# Side-chain replacements in a minibinder against a Photobacterium orphan protein

Target, an orphan protein from Photobacterium (possibly one domain of it): MDKQQAIYQIMSFGPERDSAFSIYLNAEPSADNAPFIVTKPLLIKVLNKYLTHEIDDDDLEQWANLINFRDDIDGDAIEDWLYALGNQEMMGNNGNKKANIERMLALLNHQ

Starting binder: MAEEREEREKLRREIRKARREINELRAEVFEKGSKKKKKLFKKIVMKFILLYELARKVKDEEEKDKLRLKIAKAKLKEAKKALKQ

All structures and binding outcomes described here are computed predictions, not measurements.

1. R19D+F41M is predicted to destabilize the complex severely, so the starting binder remains the incumbent, the best design so far. Its R19, on helix 1, forms salt bridges with target D58 and E61, and its F41, on helix 2, rests against target F69. The mutant cannot be placed reliably on the target. Aspartate would face acids that likely repel it, though the loss of the aromatic ring may also matter.

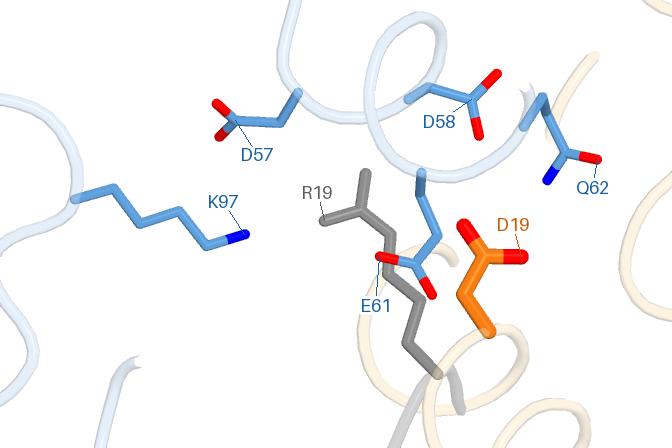
Binder R19D near target D57, D58, E61 and K97, with the old side chain gray, the new one orange and target residues blue. In every panel, a dashed line is a polar contact in that particular model; some don't hold up in repeat predictions, and the text doesn't count them.

2. R16E+N23H+E24K, all on helix 1, scores above the starting binder and becomes the incumbent. Binder R16 and N23 only grazed the target. E16 now forms a salt bridge with target K97, despite lying near the acidic D57, and H23 leans on target E61 and hydrogen-bonds to it. Position 24 makes no lasting contact before or after. The new polar pairings plausibly explain the gain, but neither is tested alone.

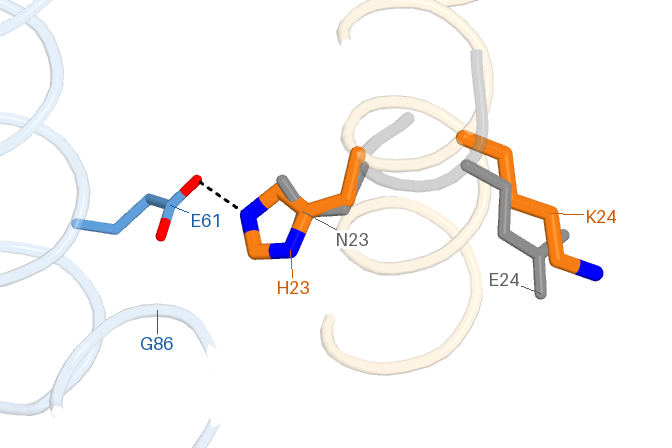
Binder N23H and E24K, with target E61 and G86.

3. R12E+I15V+R26K+E53Y scores far below the incumbent and has no dependable binding mode. In the incumbent, R12 pairs with target D58, I15 brushes the same residue, and R26 lies against target F69. Binder E53, on helix 2, pairs with target R17 and touches F21. Reversing the charge at 12 and neutralizing 53 would remove salt bridges on both helices, a likely cost.

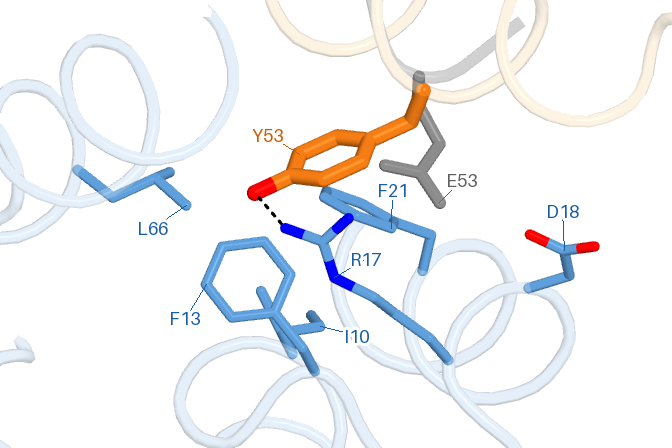
Binder E53Y among target F13, R17, D18 and F21.

4. I49A+R68W is greatly inferior by the score, and its position on the target is uncertain. Binder I49 provides hydrophobic contact with target F21 and L66, while R68 reaches from helix 3 to pair with target D56, D58 and D59. Alanine is probably too small to cover the greasy patch, and tryptophan offers the acids no positive charge.

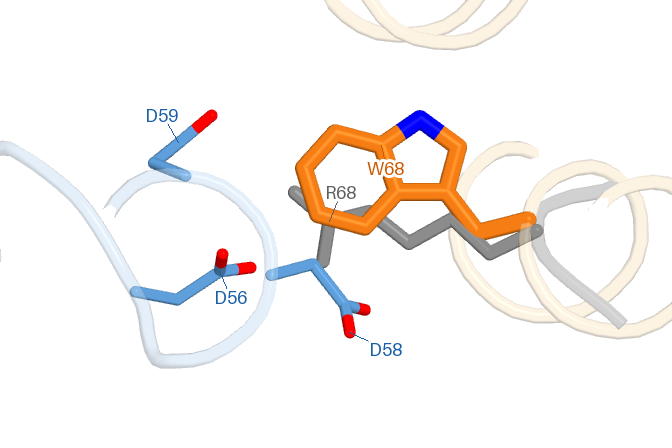
Binder R68W beside target D56, D58 and D59.

5. E16D+R68L is predicted to destabilize the complex. The shorter D16 loses the salt bridge to target K97. L68 still touches target D58 but cannot pair with the acidic cluster, and binder K42 and V45 lose contact with target F69 and N65, respectively. Small gains elsewhere evidently do not compensate, which suggests that reach at 16, charge at 68, or both are useful.

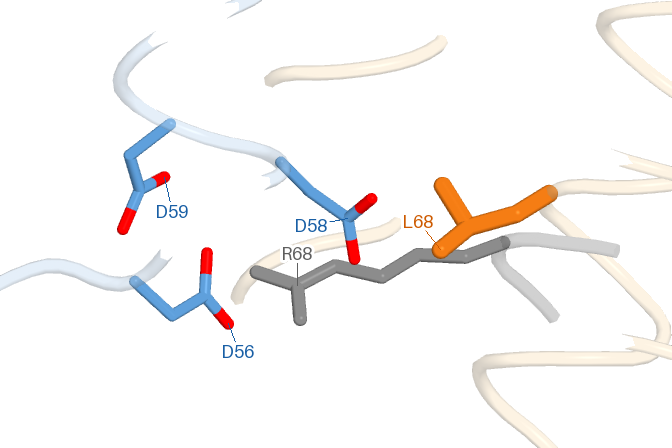
Binder R68L with target D56, D58 and D59.

6. F30H+E53R+R68N falls far below the incumbent in score, with no trustworthy placement. Binder F30, which lies against target F69, becomes more polar, and position 68 again loses its charge. Arginine at 53 might suit target D18, but it would confront R17, the partner of the original glutamate. Any of these could contribute.

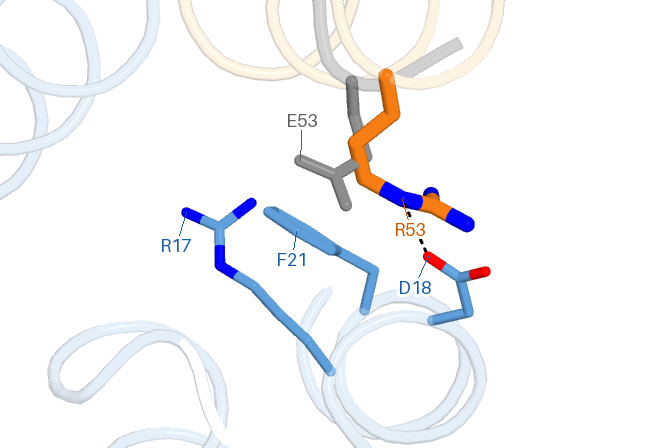
Binder E53R near target R17, D18 and F21.

7. R12I+F30L+E53I+K57P is predicted to be strongly destabilizing, and no reliable complex emerges. The replacements remove the charges that pair binder R12 with target D58, E53 with target R17, and K57 with target D18. They also take away a ring that meets target F69. Proline at 57 may additionally distort helix 2, since it lacks a backbone hydrogen-bond donor.

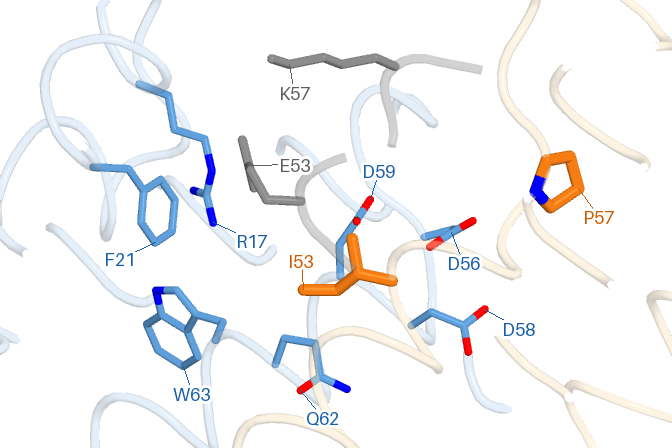
Binder E53I and K57P, overlaid on the earlier design's pose, with target R17, F21, D59 and Q62.

8. R19Y+R56K scores much lower than the incumbent and cannot be positioned with confidence. Binder R19 lies along target E61, where tyrosine would substitute a neutral ring for a flexible cation. Binder R56, on helix 2, touches target F13 and forms a salt bridge with D59. Lysine keeps that charge but lacks arginine's flat guanidinium group, which can suit an aromatic neighbor.

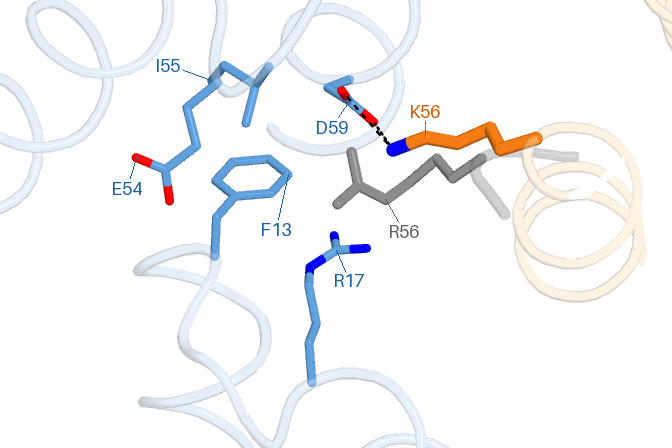
Binder R56K near target F13, R17 and D59.

9. M46L+Y52F, both on helix 2, is predicted to stabilize the complex and is carried forward. Binder M46 touched target L66 and R70, whereas L46 meets F69 and R70. F52 keeps the tyrosine's contact with target Q62, so the hydroxyl appears dispensable. Binder I49 also gains contact with target N65. A snugger hydrophobic fit is a reasonable inference, although the two replacements cannot be separated.

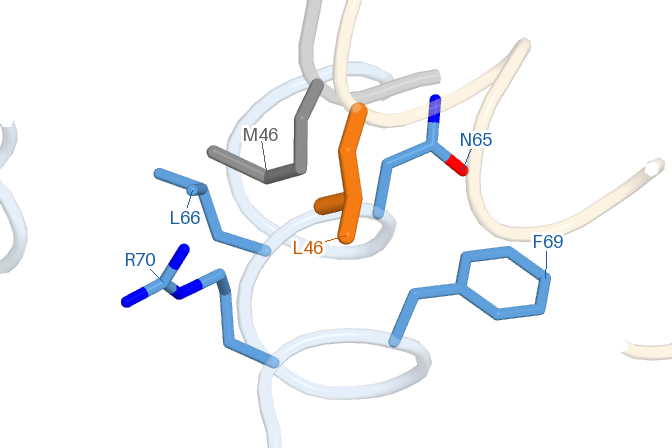
Binder M46L with target N65, L66, F69 and R70.

10. R20Q+A27H+F48Y+L50P is superior by the score and becomes the new incumbent. Binder position 20 still only skims target E89, and positions 27 and 48 remain without stable target contacts. P50 keeps the leucine's contact with target L25 but gives up F21. Meanwhile, binder R26 leaves target F69 and hydrogen-bonds to the backbone of G86. That bond may help, but the contacts do not clearly explain the gain, especially with a proline entering helix 2.

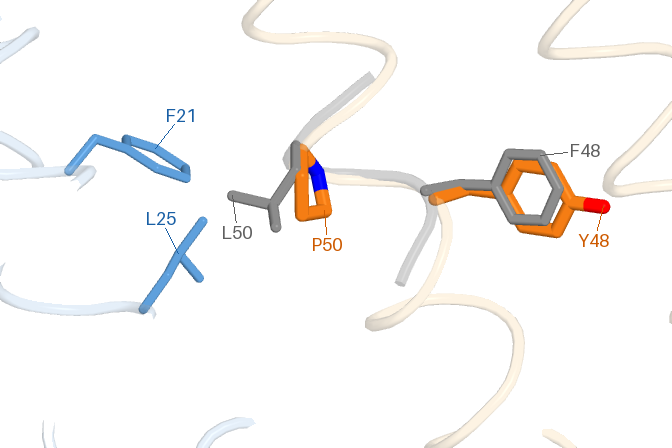
Binder L50P and F48Y, with target F21 and L25.

11. H23N+E53N scores below the incumbent. Returning binder position 23 to asparagine loses the hydrogen bond and close contact with target E61. N53 still touches target F21 and hydrogen-bonds to R17 and D18, but the salt bridge is gone. Binder R26 and K42 also lose their hydrogen bonds to the target backbone at G86 and F69. Relieving the like-charge encounter between binder E53 and target D18 seems insufficient to offset these losses.

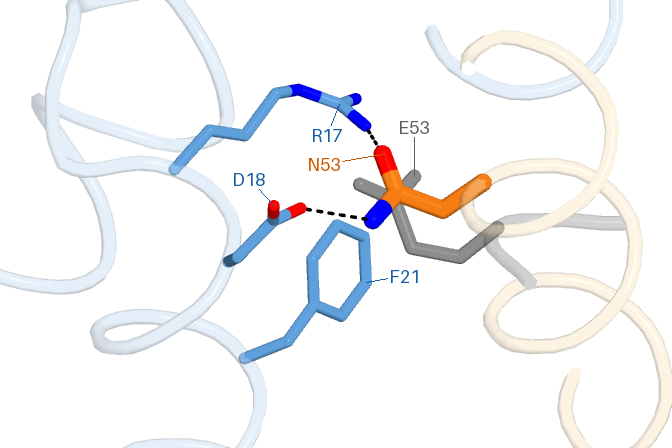
Binder E53N with target R17, D18 and F21.

12. R19P+V29I+E53Q is predicted to destabilize the complex substantially. Binder R19 had touched target D57 and E61 and paired with D58; proline does none of this and may disturb helix 1. The nearby bridge from binder E16 to target K97 disappears, as do the backbone hydrogen bonds from R26 and K42. Q53 stays against target R17 and F21 and hydrogen-bonds to D18, but carries no charge. Position 29 remains off the interface.

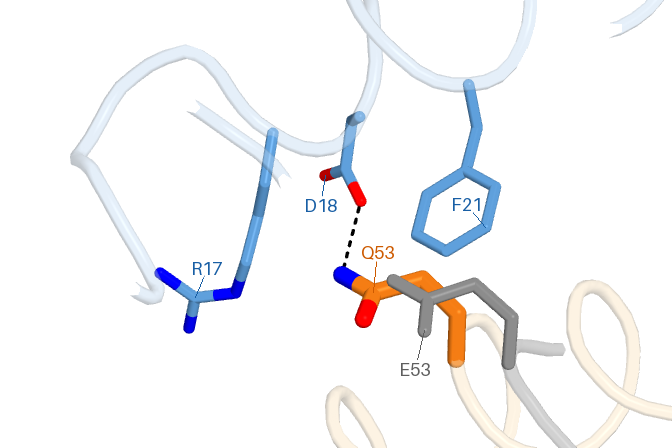
Binder E53Q with target R17, D18 and F21.

13. R26S+R56L is far inferior by the score and yields no credible binding arrangement. Serine is probably too short to reproduce binder R26's hydrogen bond to target G86. Leucine at 56 could in principle suit target F13, but cannot form the salt bridge with D59. Which loss matters more is unresolved.

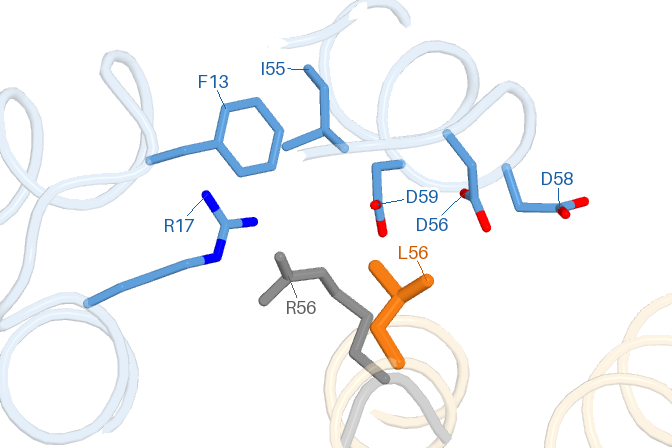
Binder R56L, overlaid on the earlier design's pose, near target F13, R17, D58 and D59.

14. With R12D+R26L+K57I, the score drops below the incumbent's. Binder D12 no longer engages target D58, and L26 trades the hydrogen bond to target G86 for contact with F69. I57 gives up only a marginal contact with target D18. The binder's own E61 and D65 now lie near target D56, so added repulsion may compound the missing polar contacts.

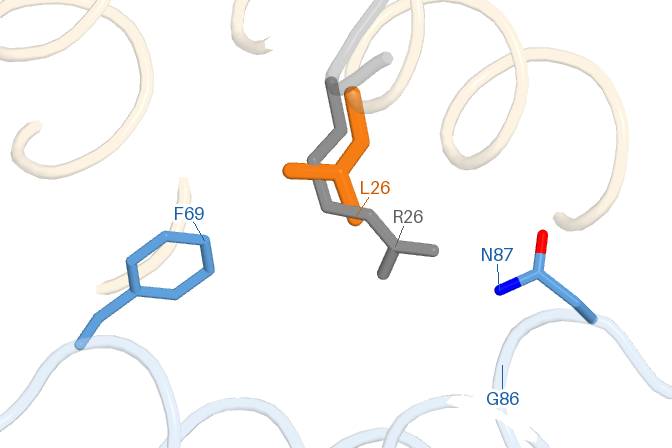
Binder R26L with target F69, G86 and N87.

15. Q20A+R26Q+R56K+R68K is inferior by the score. Binder K56 keeps the bridge to target D59 but loses F13, while K68 pairs with target D56 and D58 but no longer D59. Q26 moves from target G86 to F69, and A20 remains peripheral. Binder K42 also loses its backbone hydrogen bond and its bridge to target D71. The thinner network suggests that arginine's reach and shape matter along with its charge.

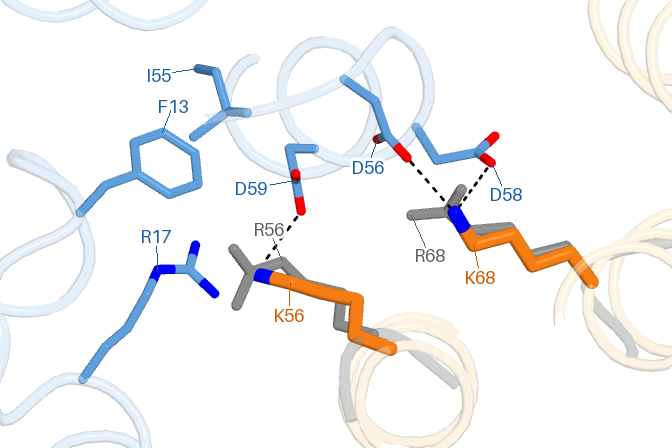
Binder R56K and R68K with target F13, D56, D58 and D59.

16. A large predicted destabilization follows H23Y+L46F+K57R. Binder Y23 only grazes target E61, losing histidine's hydrogen bond, and F46 keeps target R70 but loses F69. The larger rings may fit poorly, since binder R26 and K42 also lose their polar links to the target. New salt bridges from binder R57 to target D18 and from R19 to target E61 do not rescue the mutant.

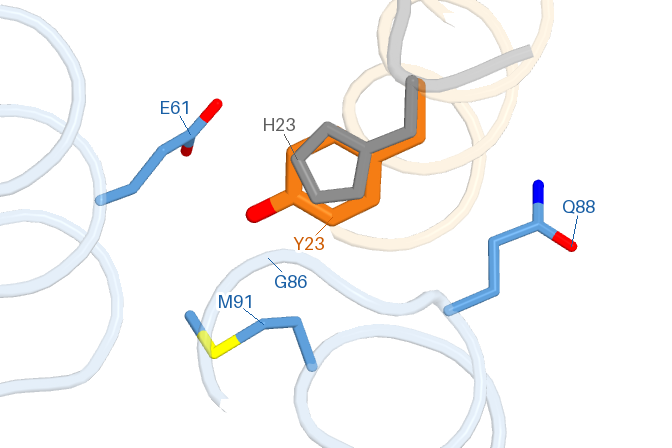
Binder H23Y near target E61, G86, Q88 and M91.

17. R19K+E53M+R56N scores lower than the incumbent, and the binder shifts on the target. K19 pairs with target D58 and E61. M53 touches target F13, F21 and Q62 but abandons R17, while N56 exchanges its salt bridge and F13 contact for hydrogen bonds to target D58 and D59. The links from binder E16 to target K97 and from R26 to target G86 break. The new contacts apparently do not make up for those displaced.

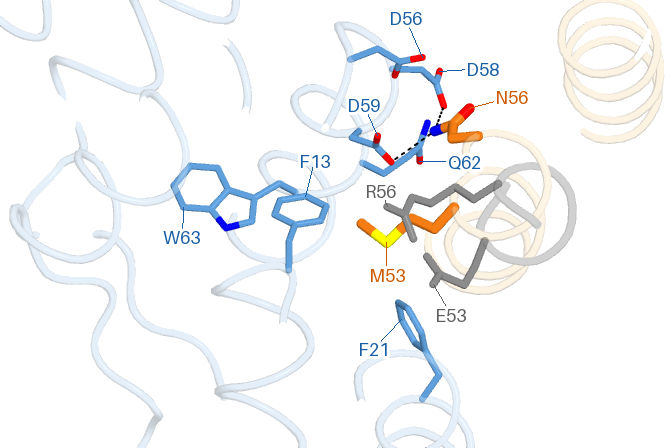
Binder E53M and R56N with target F13, F21, D58, D59 and Q62.

18. I15V+P50G+E53L is predicted to destabilize the complex. Binder V15 loses a faint contact with target D58, G50 no longer reaches target L25, and L53 retains target F21 without the bridge to R17. Binder I49 and R56 also lose contact with target F21 and F13, respectively. Both the reduced hydrophobic cover and the missing charge could account for the decline.

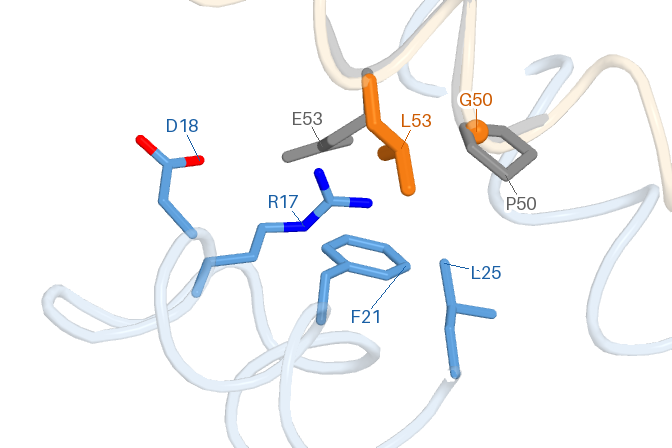
Binder E53L and P50G with target R17, D18, F21 and L25.

The best design overall is mutant 10, which combines R16E+N23H+E24K, M46L+Y52F and R20Q+A27H+F48Y+L50P. It scores far above the starting binder, and its interface is predicted with confidence.

Final binder: MAEEREEREKLRREIEKARQEIHKLRHEVFEKGSKKKKKLFKKIVLKYIPLFELARKVKDEEEKDKLRLKIAKAKLKEAKKALKQ

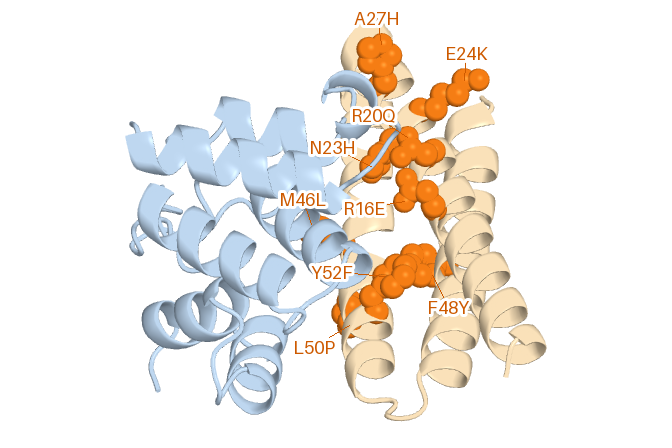
The final complex, with the target pale blue, the binder pale orange and side chains that differ from the start shown as orange spheres.

The predictions favor a hydrophobic center bordered by matched charges, though every inference rests on replacements made in groups. At the center, binder F30, F41, V45 and L46 gather around target F69, I49 covers target F21, N65 and L66, P50 meets target L25, and F52 meets target Q62. Nonpolar side chains appear to suit these sites, with leucine preferred at 46.

The target's acidic stretch from D56 to E61 favors arginines at binder positions 12, 19, 56 and 68. Glutamates at binder 16 and 53 complement target K97 and R17, and every mutant that replaces E53 scores lower. Binder H23 hydrogen-bonds to target E61, R26 reaches the target backbone at G86, and K42 engages both the backbone of target F69 and the side chain of D71.

The predictions argue against acids facing target D58, neutral residues or even lysine in place of these arginines, larger rings at binder 23 and 46, and very small residues at 49 and 50. Proline is accommodated at binder 50, but appears only in much lower-scoring mutants at 19 and 57.